A lone tryptophan sat on one helix of our target site, with three methionines close behind it and charged side chains nearby. The target was valyl-tRNA synthetase from Pseudomonas, possibly just one domain of it, and the binder was a nanobody.

The target sequence: MRNVKITLIALALASGTTVAQGKALREGDRYMCSWGAGTAARAQELKLAGVSLYAARQKIQRYKFDKSWMRMMAMGITEQTYDSPSRLKPTAVRASFYEECVRYKLARK

The starting nanobody: QVQLQESGGGLVQPGGSLRLSCAASGTISRISFMGWYRQAPGKERELVASIFSNGYTAYAESVEGRFTISRDNVKNTLYLQMNSLKPEDTAMYYCRDFFSDSWGQGTQVTVSS

Every structure and outcome here was computed rather than measured, with each effect judged from a predicted interface. Residues are numbered sequentially along each chain, not by an antibody scheme. Each round made changes to the reference, the best nanobody so far. We began with a design that the model could not place on the target with confidence.

## Round 1: S29P, S50D and F52L

The first changes were S29P in CDR1, with S50D and F52L in CDR2. None of the old residues had a known partner. In the model, the trio appeared to leave the nanobody worse at binding, and it was dropped. The variant had no reliable placement either, so contacts could not tell us whether the rigid proline, the new charge or the lost ring mattered.

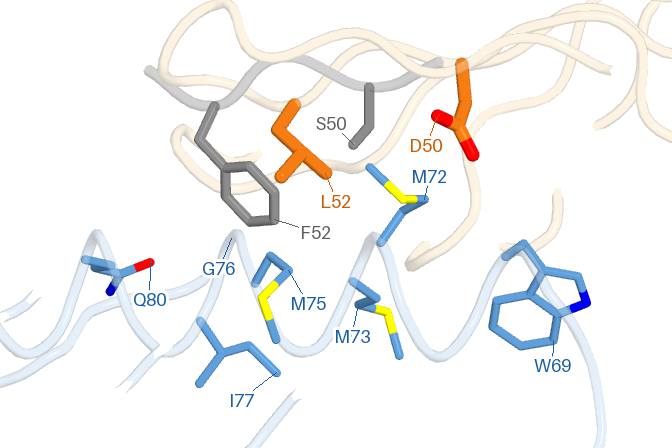
F52L and S50D near target residues including W69, M72, M73 and Q80, with old side chains gray, new ones orange and the target's residues blue. Here and below, any dashes link polar atoms that lie close in one sampled model; the text goes by what most predictions agree on, which may be fewer bonds.

## Round 2: N54D

N54D turned a neutral amide in CDR2, with no established contacts, into an acid of similar shape. The variant was predicted to be a worse binder than the reference. Its position on the target remained uncertain, leaving no structural explanation, and we kept the starting design.

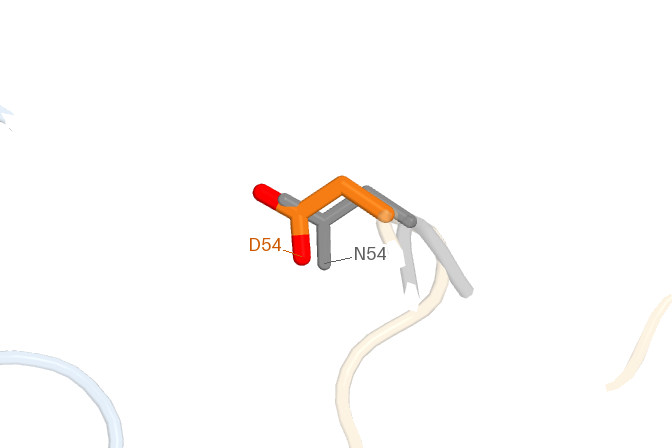
N54D, with the old binder laid onto the new pose and no target residue close enough to be drawn.

## Round 3: I31V, Y56F and F99H

Next came one change per loop: I31V in CDR1, Y56F in CDR2 and F99H in CDR3, all at positions without known partners. Predicted affinity fell, and the starting design stayed. Again there was no trustworthy pose, and the effects of the three changes could not be separated.

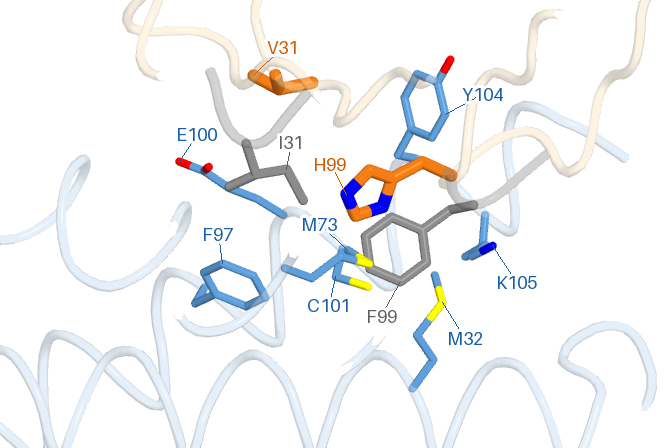
F99H and I31V near target residues including M32, F97, C101 and Y104.

## Round 4: I31V, M34I and F99L

I31V returned, joined by M34I in CDR1 and F99L in CDR3, still with no established contacts to go on. Judged against the reference, the modelled hold on the target was far firmer. This became the new reference.

We now had a pose. The binder's V31 packed against target F97, E100 and C101. Its L99 lay against target M32, C101, Y104 and K105, with a backbone hydrogen bond to K105, while I34 made no lasting contact. Compact aliphatic side chains plausibly suited this largely hydrophobic patch, but no single change could claim the gain.

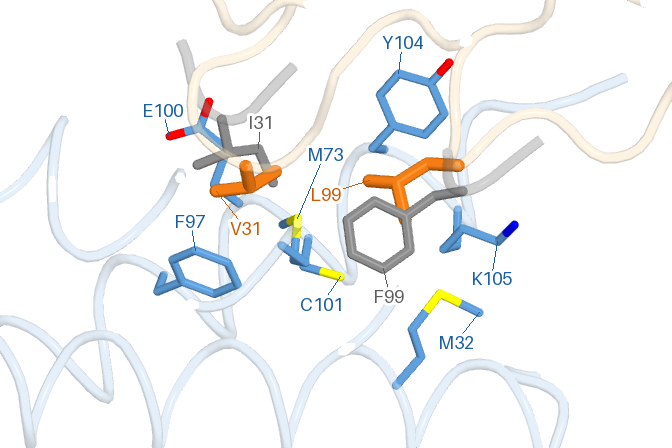
F99L and I31V with target M32, M73, F97, E100, C101, Y104 and K105.

## Round 5: S50V

The binder's S50, in CDR2, only grazed target M72. In the model, S50V appeared to make binding much worse, and it was discarded. Valine still just brushed M72. Elsewhere, binder F98 gained packing on target M73, but binder Y56 lost its hydrogen bond to target R57, and binder A58 came off M72. The branched side chain may have nudged CDR2 out of position.

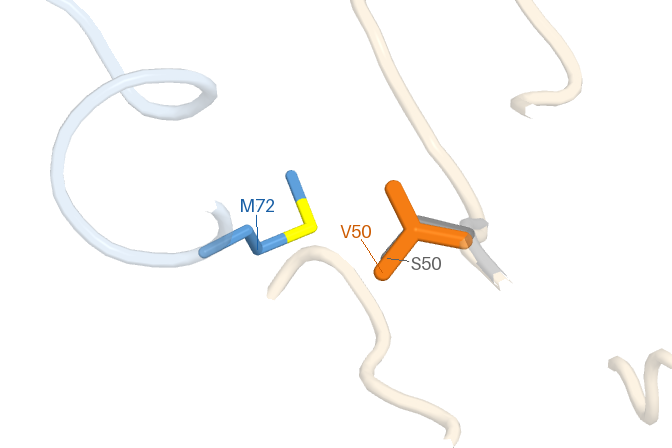
S50V beside target M72.

## Round 6: D97G

D97G removed a CDR3 side chain that hydrogen-bonded to target Y104. The variant was predicted to be a far worse binder than the reference, which stayed. The model could no longer place it with confidence. Glycine probably cost both the bond to the tyrosine and some of the loop's rigidity.

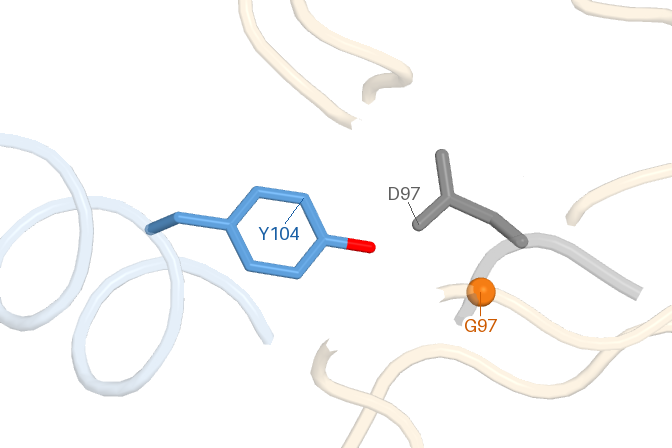
D97G beside target Y104.

## Round 7: D101S

The binder's D101, also in CDR3, formed salt bridges with target R26, K105 and R108 and packed against R108, although it lay near the like-charged target D29. With D101S, predicted affinity dropped sharply, so the aspartate stayed. Serine made only glancing contact with R26 and R108. Attraction to three basic residues had apparently outweighed repulsion from one acid.

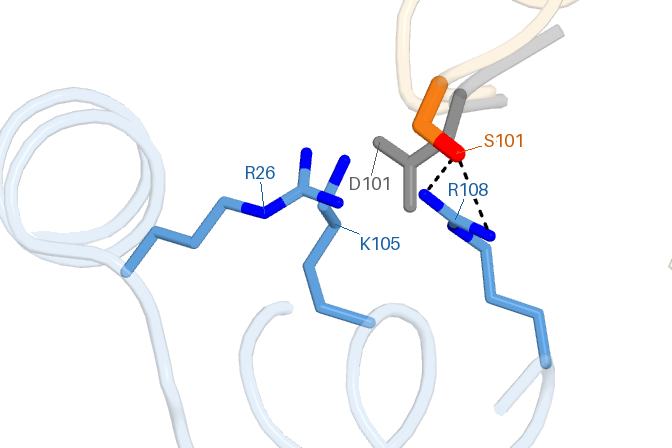
D101S with target R26, K105 and R108.

## Round 8: F52Y

F52Y added a hydroxyl to a CDR2 ring that rested on target M73, G76 and Q80. The variant's computed hold was far looser than the reference's, and we set it aside. Tyrosine kept G76 and Q80 but lost M73, and binder D101 lost its packing and salt bridge with target R108. There may have been no room for the hydroxyl, forcing a shift that reached CDR3.

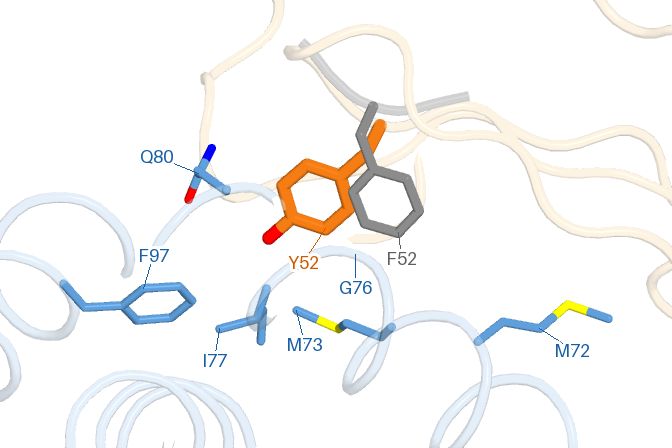
F52Y among target residues including M73, G76 and Q80.

## Round 9: F33L

The binder's F33, in CDR1, also packed on target M73. In the model, F33L appeared to leave the nanobody much worse at binding, and phenylalanine was retained. The variant had no dependable pose. Methionine packs well against aromatic faces, and leucine, though hydrophobic, probably could not supply that broad surface.

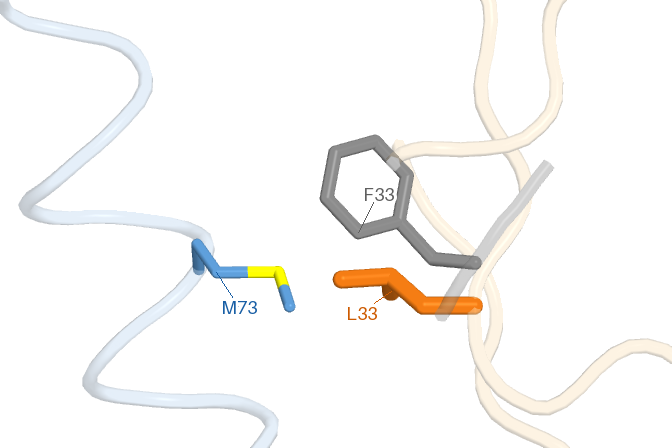
F33L beside target M73.

## Round 10: N54F

N54F replaced a CDR2 asparagine that, in the reference, packed on target Q80 and hydrogen-bonded to target D83. This variant was expected to bind far worse and was dropped. Its placement became uncertain. The position seemed to suit a small hydrogen-bond donor, which neither phenylalanine nor the earlier aspartate offered, although aspartate had been tried in a design without a settled pose.

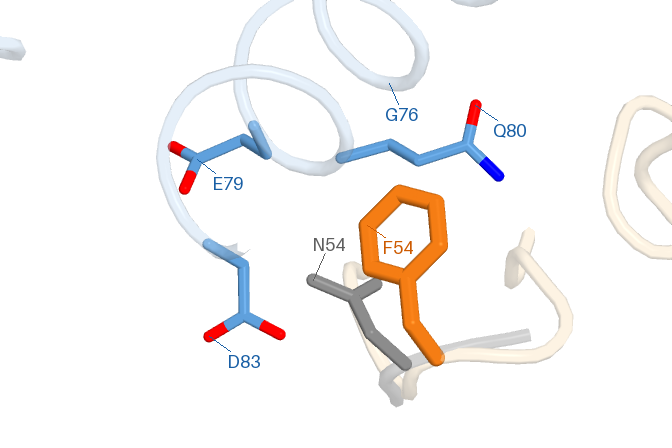
N54F with target G76, E79, Q80 and D83.

## Round 11: S53Q

One position back in CDR2, the binder's S53 hydrogen-bonded to target Q80. With S53Q, predicted affinity improved, and the variant became the reference. Q53 now bonded to Q80 through the backbone, and binder N54 gained a backbone hydrogen bond to the same residue. The benefit may therefore have come from how the loop settled against Q80, more than from the new side chain's own contacts.

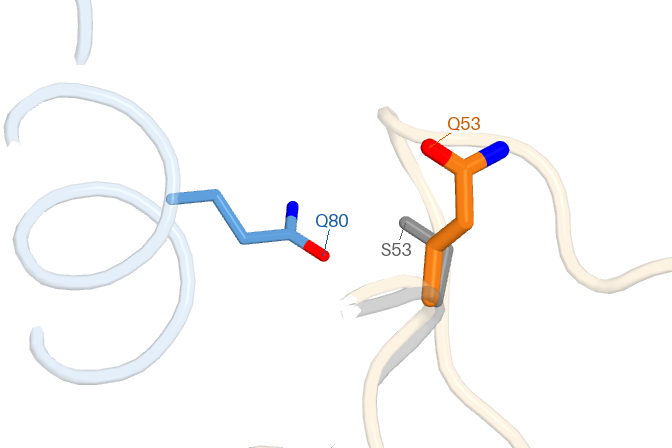
S53Q beside target Q80.

## Round 12: Y56Q

The binder's Y56, in CDR2, hydrogen-bonded to target R57 and lay across target M75, G76 and E79. Against the new reference, Y56Q had a far looser predicted hold, and it went no further. No reliable pose remained. Glutamine can form hydrogen bonds, but it probably could not replace a flat ring lying over the opening that a glycine leaves on a helix.

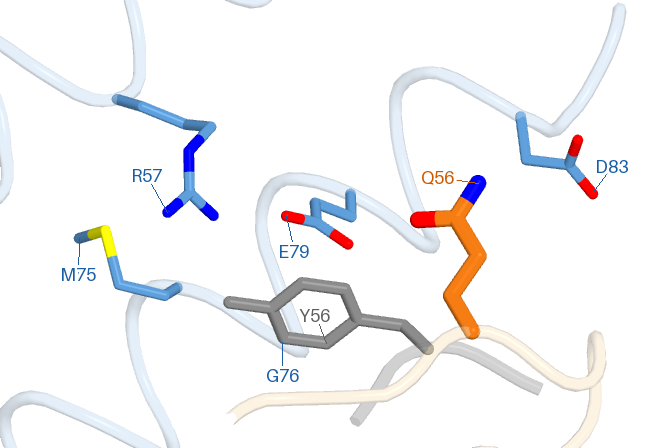
Y56Q with target R57, M75, G76, E79 and D83.

## Round 13: S32F

S32F put a large ring in CDR1, where serine had made only faint contact with target M73. In the model, this appeared to weaken binding greatly, and serine stayed. The variant could not be confidently placed. With binder F33 and F52 already on M73, another ring may have crowded the interface or distorted the loop.

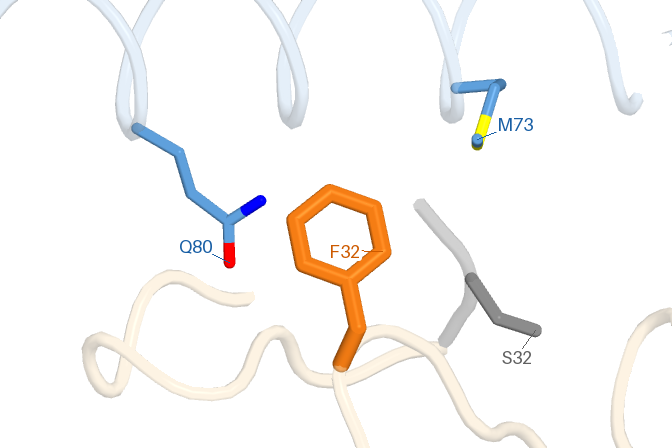
S32F near target M73 and Q80, with the variant laid onto the earlier design's pose.

## Round 14: V31P, Y56L and Y59V

This round combined V31P in CDR1 with Y56L and Y59V in CDR2. V31 had packed on target F97, E100 and C101, Y56 had engaged target R57, M75, G76 and E79, and Y59 had skimmed target R71 and M72. The variant was predicted to be a far worse binder, and all three were discarded. The pose became unreliable. Two well-packed residues had changed at once, so we could not assign the loss to any one change.

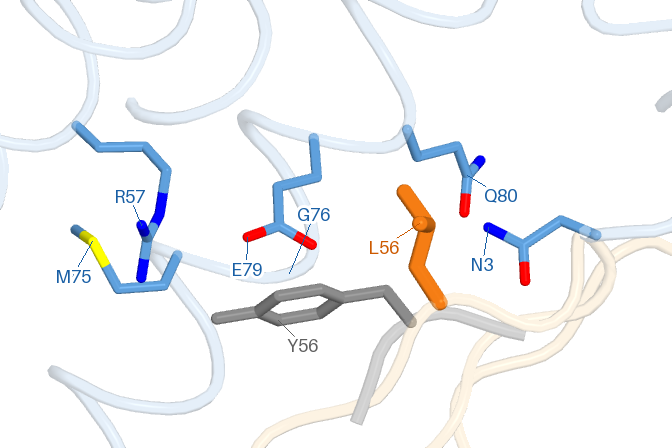
Y56L near target residues including R57, M75, G76 and E79.

## Round 15: S50V, Y56F and T57K

S50V, Y56F and T57K all fell in CDR2. S50 had brushed target M72, Y56 had bonded to target R57 while covering M75, G76 and E79, and T57 had no regular partner. Predicted affinity was severely compromised, and the reference stayed. No convincing placement emerged. Phenylalanine lacked the hydroxyl to bond with R57, but S50V had already been costly alone, so this did not isolate the hydroxyl's worth.

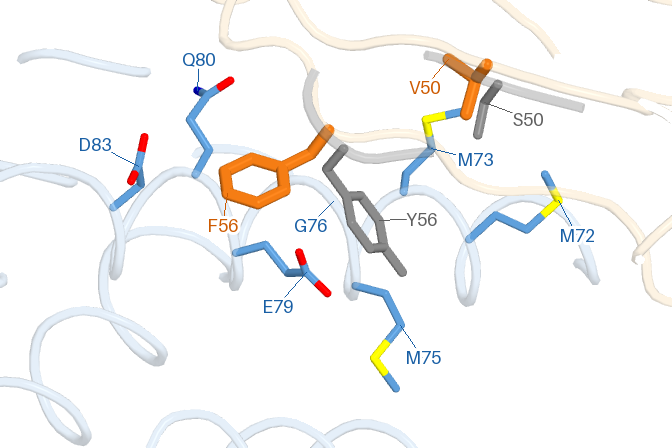
Y56F and S50V near target residues including M72, M75, G76 and E79.

## Round 16: S102K

S102K added a positive charge in CDR3, where serine had no persistent contact with the target. The modelled hold was about as firm as the reference's, and the change was not carried forward. Lysine just reached target K109. The position probably lay far enough toward the edge for the like charges to stay out of each other's way.

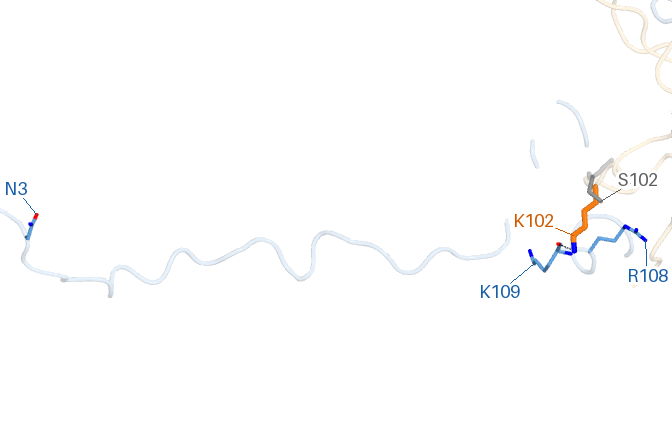
S102K with target N3, R108 and K109.

## Round 17: T57K

T57K was then tried alone, replacing the CDR2 threonine that had no steady partner. In the model, it appeared to leave the nanobody far worse at binding, and threonine stayed. Lysine found no partner either, while binder D97 gained packing on target Y104 and binder F98 on target M73. These contacts did not explain the loss.

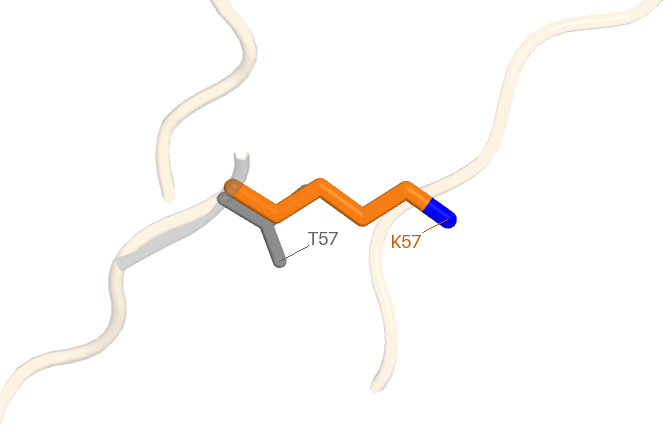
T57K, with no target residue close enough to be drawn.

## What the predictions favored

The best design came from round 11 and carried I31V, M34I, S53Q and F99L. It had a confident modelled interface and was predicted to bind far better than the start.

Its sequence: QVQLQESGGGLVQPGGSLRLSCAASGTISRVSFIGWYRQAPGKERELVASIFQNGYTAYAESVEGRFTISRDNVKNTLYLQMNSLKPEDTAMYYCRDFLSDSWGQGTQVTVSS

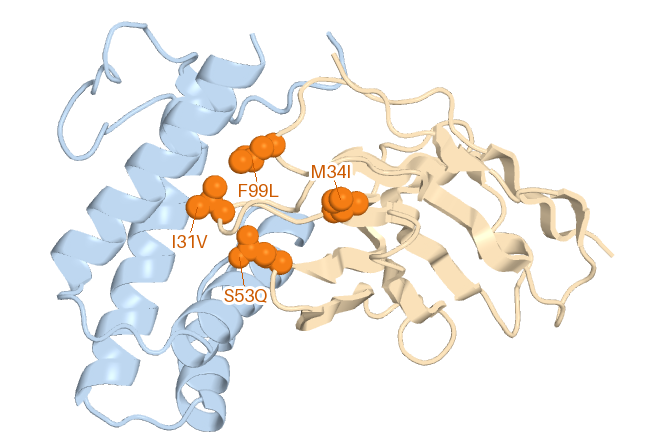
The whole final complex, with the target pale blue, the binder pale orange and the side chains that differ from the start as orange spheres.

The predictions favored aromatic rings on the target's methionine-rich helix: binder F33 and F52 on M73, and binder Y56 across M75, G76 and E79, bonded to R57. The target's tryptophan, W69, was covered by binder F98 and framework L47, though neither was varied. Compact aliphatic residues, V31 and L99 on the binder, occupied the patch from target F97 to K105.

Around that core, the model favored matched polar partners. Binder D101 supplied an acid for target R26, K105 and R108, and binder D97 bonded to target Y104. Binder Q53 and N54 made backbone bonds with target Q80, with N54 also reaching D83. Binder R30, never varied, formed a salt bridge with target E100.

The predictions argued against removing either CDR3 acid, replacing the rings at binder positions 33 and 56, or adding a hydroxyl at 52. They also disfavored the bulkier residues tried at 32, 50, 54 and 57. A position that made little contact was not necessarily free to change, and this target's modelled preference was to keep those side chains small.